Designing a minibinder for a HEPN domain-containing protein

The target is a HEPN domain-containing protein from the TACK group.

Target sequence: MMDEYRKGWALRYLREAKAELEAARKIPYMAPSLVVESIRKARNAIYYSLGEPAFIEVLVREEARKVKPTNDSVLRFLMEIEEMVQQLAQLEEVNGEAMMNQADTLVQIATDIVETLTEERFEN

Starting binder sequence: NEAERKRIQRQLIKMVRELISEVEELLKQDPTDEELEEALNKIYDVLEILKQAAKKDPKLQKLVDILNAVLTLAANRIEEILEENAQ

The predicted pose of the binder on its target:
């Protein structure tokens, strides 16, 4: 019951993230906002797949507040995604190609996780 | 082979999801230091499993990196609580 609810939300966020990323490729003047939404929704799809999103978001935010941040490159990648979402809310243009590449990577990871979870659900 | 990789991915995702749920519930329940240390040991065991899985099949590395990061965040939180309790 709980797993099917979380799987449903994860799938919904993944579909929306993919659609927004594709739209960003086709509509350059809207790309900054669409890429931000794609990243946010891909992140949410991953969080819903792995546990309660609110819990995981707290873990990430508390780690980011530490005076001595971790040197784990993968953990720093997750923290940089959260920072990127905040920076884009400020309409600061940094590197559109790098942001698109980060969105592609995150959407692909979310796809792998959510499709695995969906296959598990059907195999049940 | 791709079918075997998907099976391994499923196992890894399930292990991490279950452990994160266990940690979330534990932290709501005012856990003892012994309970926190036990959870931390489970996290380190799974981190080693993730490391070996990526070593055997590099195509799993991107998935393992994300799962590793989420578990590491949980471990860091537990360690912080244990440090606070020791003061």
């Amino acid at each position: 019951m709980m797993d099917e609810y979380r799987k449903g939300w994860a799938l919904r966020y993944l579909r929306e993230a993919k659609a927004e990323l594709e739209a960003a490729r086709k509509i350059p003047y809207m790309a900054p906002s669409l890429v931000v939404e794609s990243i946010r929704k891909a992140r949410n799809a991953i969080y819903y797949s792995l546990g309660e999103p609110a819990f995981i978001e707290v873990l990430v935010r508390e780690e980011a507040r530490k005076v001595k941040p971790t040197n784990d490159s993968v953990l720093r990648f997750l923290m940089e995604i959260e920072e990127m979402v905040q920076q884009l809310a400020q309409l600061e243009e940094v590197n559109g190609e790098a942001m698109m590449n980060q969105a592609d990577t995150l959407v692909q990871i979310a796809t792998d996780i959510v499709e695995t979870l969906t296959e598990e659900r059907f195999e049940n | 082979n791709e079918a075997e990789r998907k099976r391994i991915q499923r196992q890894l995702i399930k292990m991490v999801r279950e452990l994160i749920s266990e940690v979330e519930e534990l932290l709501k329940q005012d856990p003892t230091d012994e309970e926190l240390e036990e959870a931390l040991n489970k996290i380190y065991d799974v981190l080693e499993i993730l490391k070996q899985a990526a070593k055997k099949d590099p195509k799993l590395q991107k998935l393992v990196d994300i799962l590793n990061a989420v578990l590491t965040l949980a471990a860091n939180r537990i360690e912080e609580i244990l440090e606070e309790n020791a003061q």

Nothing here was measured in a lab: all structures and effects on binding are a model's predictions.

Round 1 tries Lys14Arg, and binding is expected to stay level with the starting design, our reference until a variant outranks it. The binder's Lys14, in helix 1, rests against the target's Glu120, whereas arginine forms a salt bridge with neighboring Glu119. Trading one acidic partner for another seems to add little, so lysine stays.

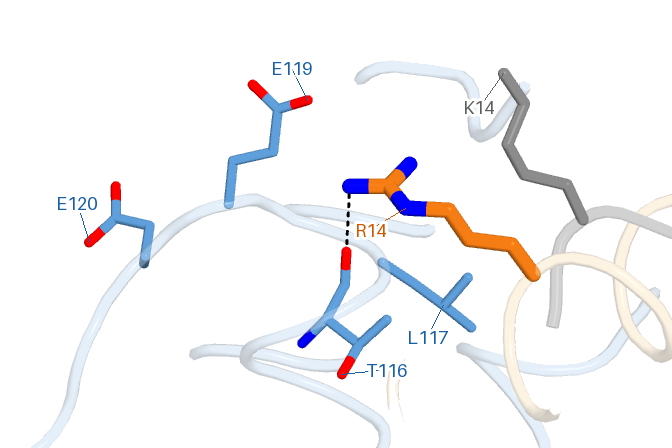
Lys14Arg, with the old side chain in gray, the new one in orange, and target residues Thr116, Leu117, Glu119 and Glu120 in blue. These views use one predicted model apiece and draw its polar contacts as dashes; the text follows the consensus of the predictions, so the two can differ.

Round 2 pairs Lys62Phe with Leu73Trp in helix 3, and per the model, binding moves downward. In the reference, Lys62 only grazes the target's Ile109, while Leu73 nestles against target Leu59, Val60 and Glu63. The variant cannot be placed reliably on the target. Tryptophan may be too bulky for leucine's spot, but the two effects cannot be separated, and both substitutions are dropped.

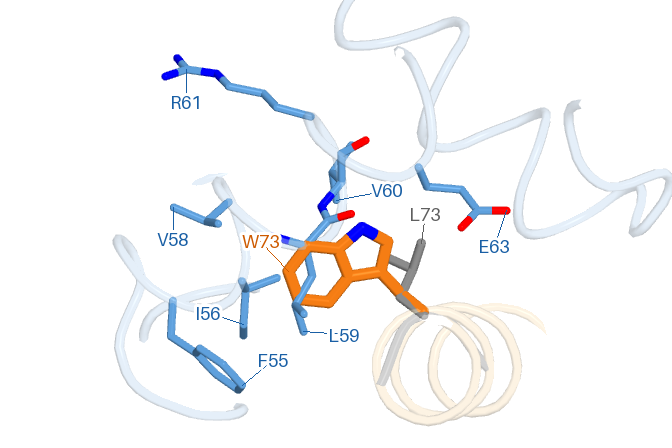
Leu73Trp laid onto the earlier design's pose, near target Phe55, Leu59, Val60 and Glu63.

Round 3 evaluates Gln9Leu, and the result is predicted to bind more tightly than the reference. Gln9, in helix 1, has no consistent partner, but leucine reaches the target's Thr116. Covering threonine's methyl group with a nonpolar side chain plausibly explains the gain. This variant becomes the reference.

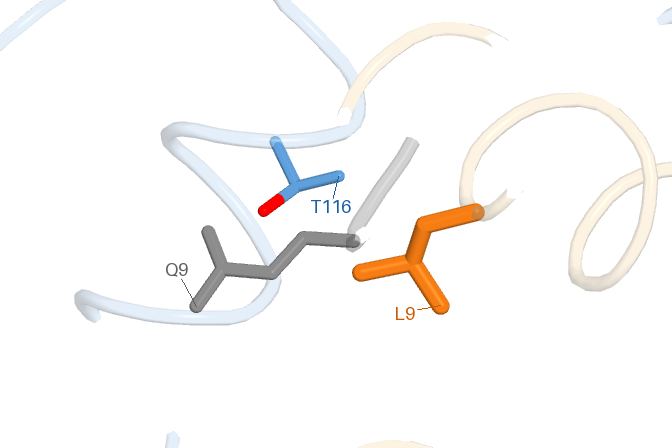
Gln9Leu beside target Thr116.

My read on round 4, Lys14Glu with Glu80Asp, is a predicted gain in affinity. Lys14 has no stable contact in this reference, and glutamate just brushes the target's Leu117. In helix 3, Glu80 sits near the like-charged target Glu62, while the shorter aspartate forms a salt bridge with target Lys66. Swapping repulsion for attraction is an appealing explanation, though neither substitution is tested alone. Both are carried forward.

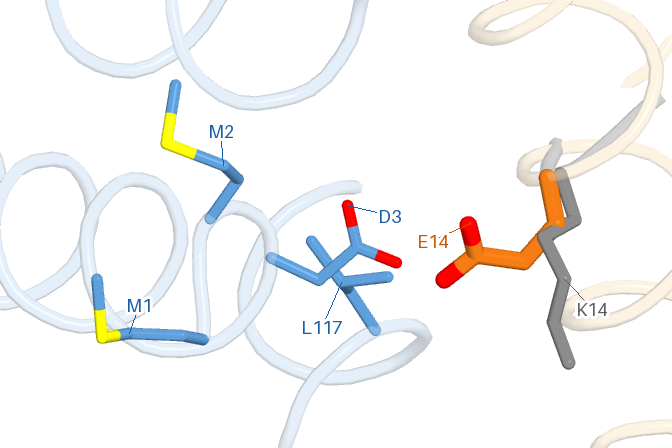
Lys14Glu with target Met1, Met2, Asp3 and Leu117.

With Arg17Asp and Glu24Gly in round 5, both in helix 1, binding is expected to decrease. Arg17 touches the target's Ser49 and Leu50 and hydrogen-bonds to the Ser49 backbone, but lies near the positive target Arg6. Aspartate forms a salt bridge with that arginine and still touches Leu50. Meanwhile, glycine gives up most of Glu24's contact with target Glu52 and Phe55. The new bridge is not enough to carry the pair, and neither is kept.

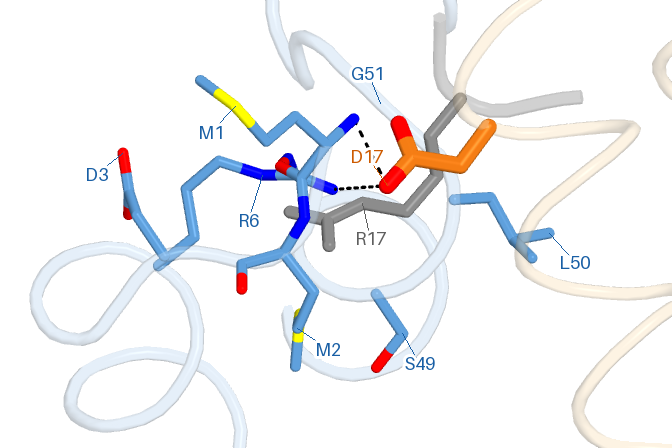
Arg17Asp among target Arg6, Ser49 and Leu50.

Round 6 takes Glu24Gly alone, and modelled binding falls below the reference. Without a side chain, position 24 loses target Glu52 and hardly reaches Phe55, although the binder's Val23 now meets that ring. Glutamate's carbon stem probably makes a useful cover for the ring, and glycine may also loosen the helix. This substitution could account for the previous loss by itself, and Glu24 stays.

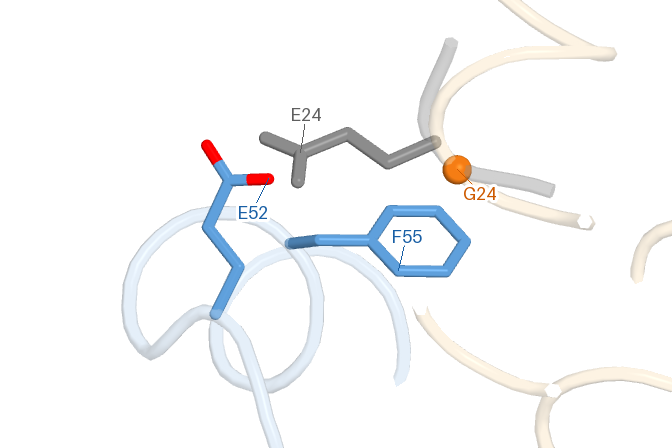
Glu24Gly beside target Glu52 and Phe55.

Round 7 examines Ala69Tyr, which gives a far looser binder in the prediction. Ala69, in helix 3, fits against the target's Val74 and Leu75. Tyrosine meets target Leu75 and Leu78 instead, and distant contacts rearrange, with the binder's Leu9 leaving target Thr116. The ring is probably too large for so close an approach, and alanine is retained.

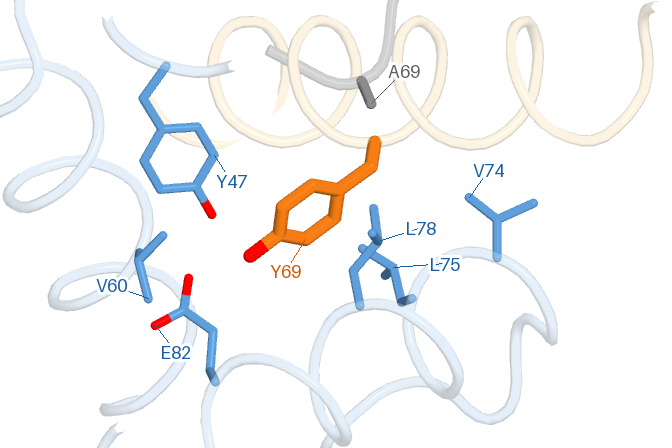
Ala69Tyr with target Val74, Leu75 and Leu78.

For Arg17Met in round 8, I read the prediction as a loss in affinity. Methionine removes the charge conflict with target Arg6 and lies against that residue and the target's Met1, Met2 and Leu50. However, it cannot donate arginine's hydrogen bond to the backbone of target Ser49. A polar link may matter more here than extra nonpolar contact. The reference is unchanged.

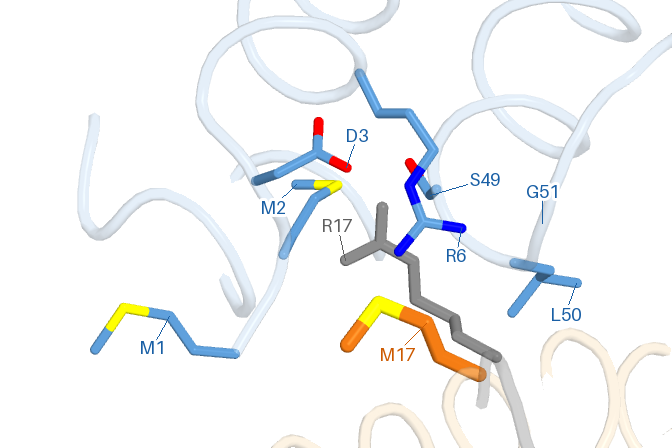
Arg17Met among target Met1, Met2, Arg6, Ser49 and Leu50.

Once Ile13Pro and Arg17Lys are made in round 9, binding is expected to increase. Ile13 lies against the target's Thr116 and Leu117, while proline only skims Leu117. Lysine loses arginine's hydrogen bond and makes glancing contact with target Asp3, Ser49, Leu50 and Leu117. These thinner contacts do not explain the gain, and proline usually disrupts a helix.

The whole binder shifts, however. Its Lys62 gains target Asp112 and its Ile66 gains target Thr116 and Leu117, while its Leu9 and Leu63 lose their earlier partners. The new seating may be the benefit, though neither substitution can claim it alone. Both enter the reference.

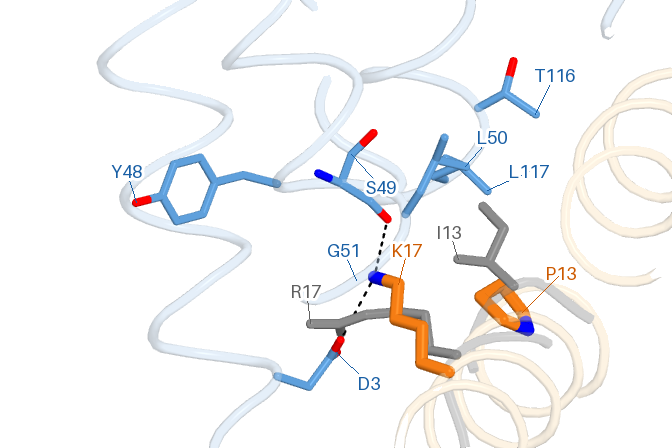
Ile13Pro and Arg17Lys with target Asp3, Ser49, Leu50, Thr116 and Leu117.

Round 10 makes Lys17Asp, and the model moves binding upward. In place of lysine's glancing contacts, aspartate forms a salt bridge with the target's Arg6, and the binder's Glu14 settles against target Met1. A well-defined polar link likely helps. Aspartate, which in round 5 came bundled with a costly glycine, is now carried forward.

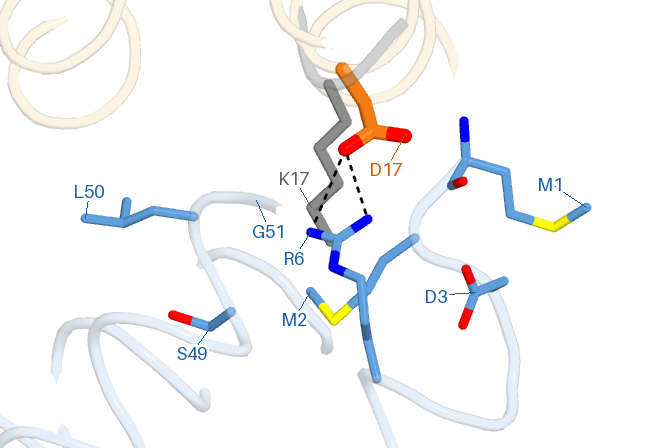
Lys17Asp near target Met1, Arg6, Ser49 and Leu50.

Round 11 tests Leu9Gln, and the variant is predicted to bind about as tightly as the reference. Leucine has had no regular partner since the pose shifted, while glutamine reaches the target's Glu120. The advantage seen in round 3 apparently depended on the earlier pose. With no gain from switching, Leu9 remains.

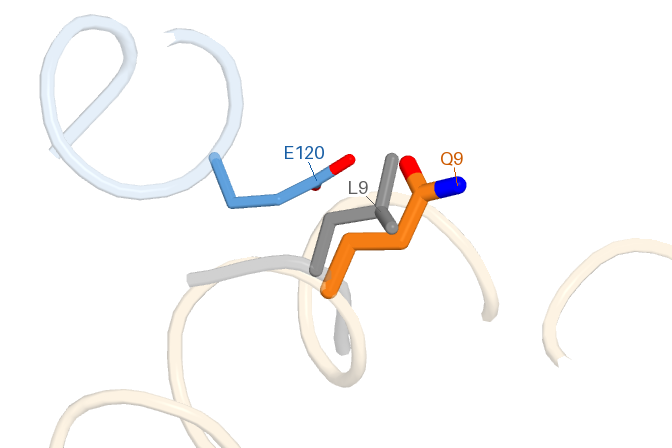
Leu9Gln beside target Glu120.

My reading of Asp80Tyr in round 12 is a large predicted loss in affinity. Aspartate's salt bridge with target Lys66 disappears, and tyrosine lies against target Phe55 with the binder in a different pose. This suggests that the charge pair helps hold the end of helix 3 in place. Asp80 stays.

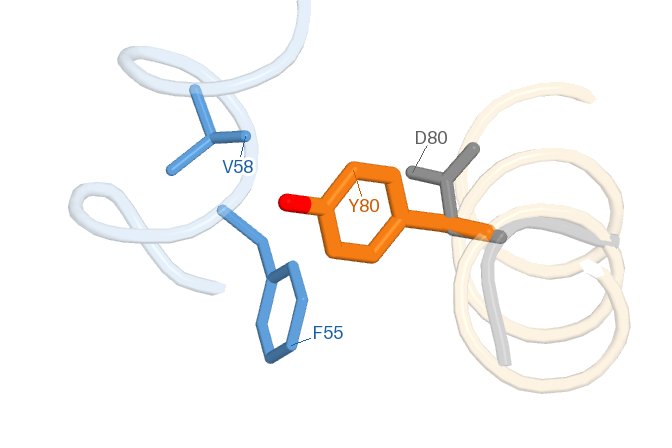
Asp80Tyr with target Phe55 and Val58, the old binder laid onto the new pose.

With Asn76Lys in round 13, binding is expected to decrease sharply. Asn76, in helix 3, touches and hydrogen-bonds to the target's Glu63. Lysine makes a salt bridge to the same residue, which looks favorable on paper, but the binder's Arg77 loses contact with target Glu62. The longer, charged side chain may disturb its neighbor, though the contacts do not fully explain so large a drop. Asparagine is kept.

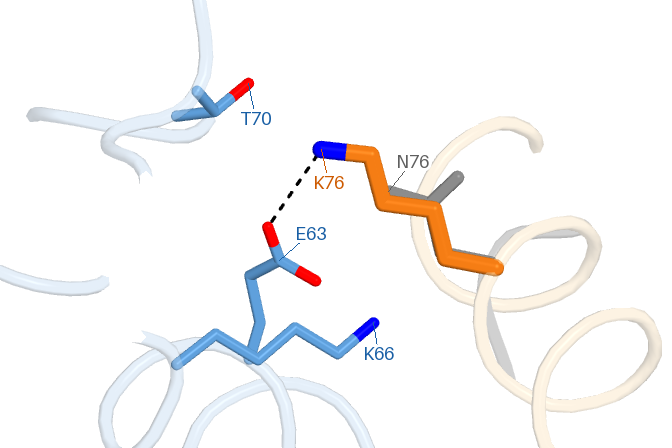
Asn76Lys near target Glu63, Lys66 and Thr70.

After Asp17Trp in round 14, computed binding moves neither up nor down appreciably. Tryptophan gives up the salt bridge to target Arg6, but hydrogen-bonds to the backbone of target Ser49 and leans on adjacent Leu50. Two very different side chains thus perform alike, perhaps because each makes a polar link that methionine and lysine lacked. The reference keeps Asp17.

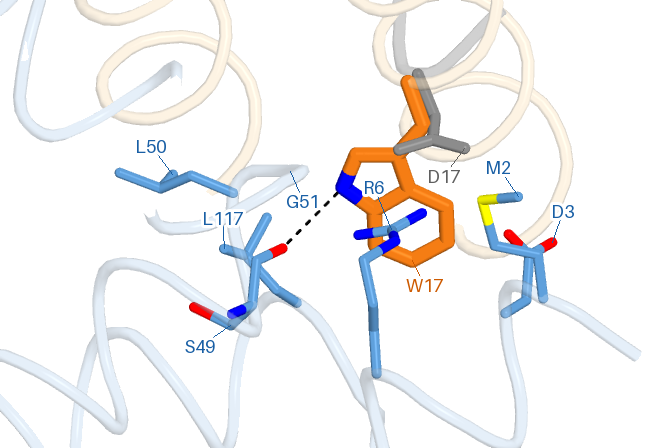
Asp17Trp among target Arg6, Ser49 and Leu50.

Round 15 combines Glu14Asn with Asp65Glu, giving a binder predicted to be about as tight as the reference. Asparagine preserves the contact with target Met1 and adds hydrogen bonds to the backbone there and at Met2. In helix 3, either acid at position 65 only grazes target Val74. Bonds to a potentially mobile chain end may be worth little, and neither substitution is adopted.

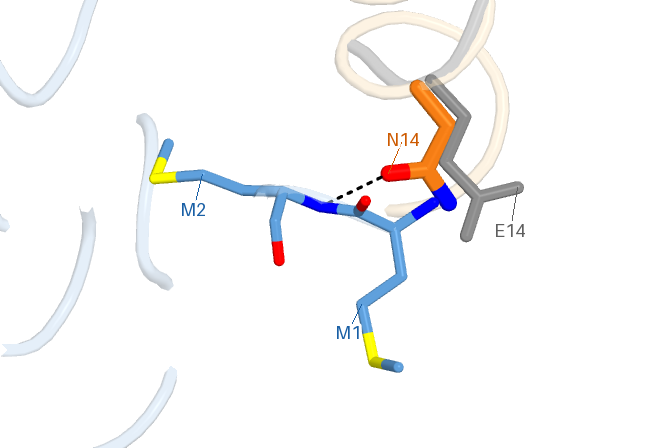
Glu14Asn beside target Met1 and Met2.

For Ile20Val in round 16, I read the prediction as no real difference. Both side chains reach from helix 1 to the target's Phe55, so isoleucine's extra carbon appears dispensable. Ile20 stays.

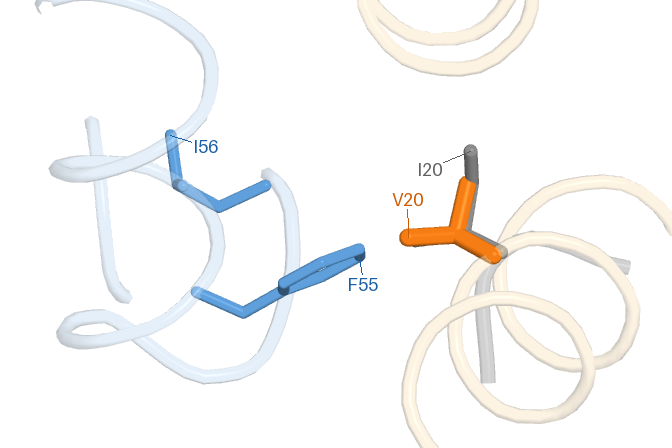
Ile20Val with target Phe55 and Ile56.

The best design overall is the one from round 10, which differs from the start by Gln9Leu, Ile13Pro, Lys14Glu, Arg17Asp and Glu80Asp. It is predicted to bind far better than the starting design, and its interface is modelled with confidence.

Final binder sequence: NEAERKRILRQLPEMVDELISEVEELLKQDPTDEELEEALNKIYDVLEILKQAAKKDPKLQKLVDILNAVLTLAANRIEDILEENAQ

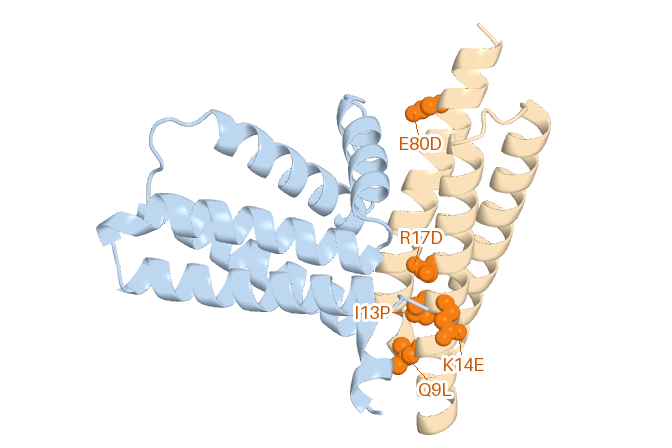
The final complex, with the target in pale blue, the binder in pale orange, and side chains that differ from the start as orange spheres.

Against this target, the predictions favor a largely nonpolar contact surface on helices 1 and 3, supported by well-placed polar links. In helix 1, Ile20, Glu24 and Leu27 cover the target's Phe55, with valine serving about equally well at position 20. Position 17 does best with a polar partner, through aspartate to target Arg6 or tryptophan to the backbone of target Ser49. Pro13 accompanies the preferred pose but is never tested alone, and positions 9 and 14 appear tolerant in that pose.

In helix 3, the binder's Lys62 pairs with target Asp112, and its Leu63 and Ile66 cover the patch formed by target Ile113, Thr116 and Leu117. The predictions favor a small alanine at 69 against target Val74, and a leucine at 73 among target Leu59, Val60, Glu63 and Leu75. Further along, they favor a neutral asparagine at 76 for target Glu63 and an aspartate at 80 for target Lys66, with the binder's Arg77 lying against target Leu59 and Glu62.

The choices to avoid, by these predictions, are tyrosine at binder position 69 or 80, lysine at 76, glycine at 24 and, at least in the earlier pose, methionine at 17 or the pairing of phenylalanine at 62 with tryptophan at 73. Extra bulk or an opposite charge seems to help only where the side chain also suits the space and its neighbors.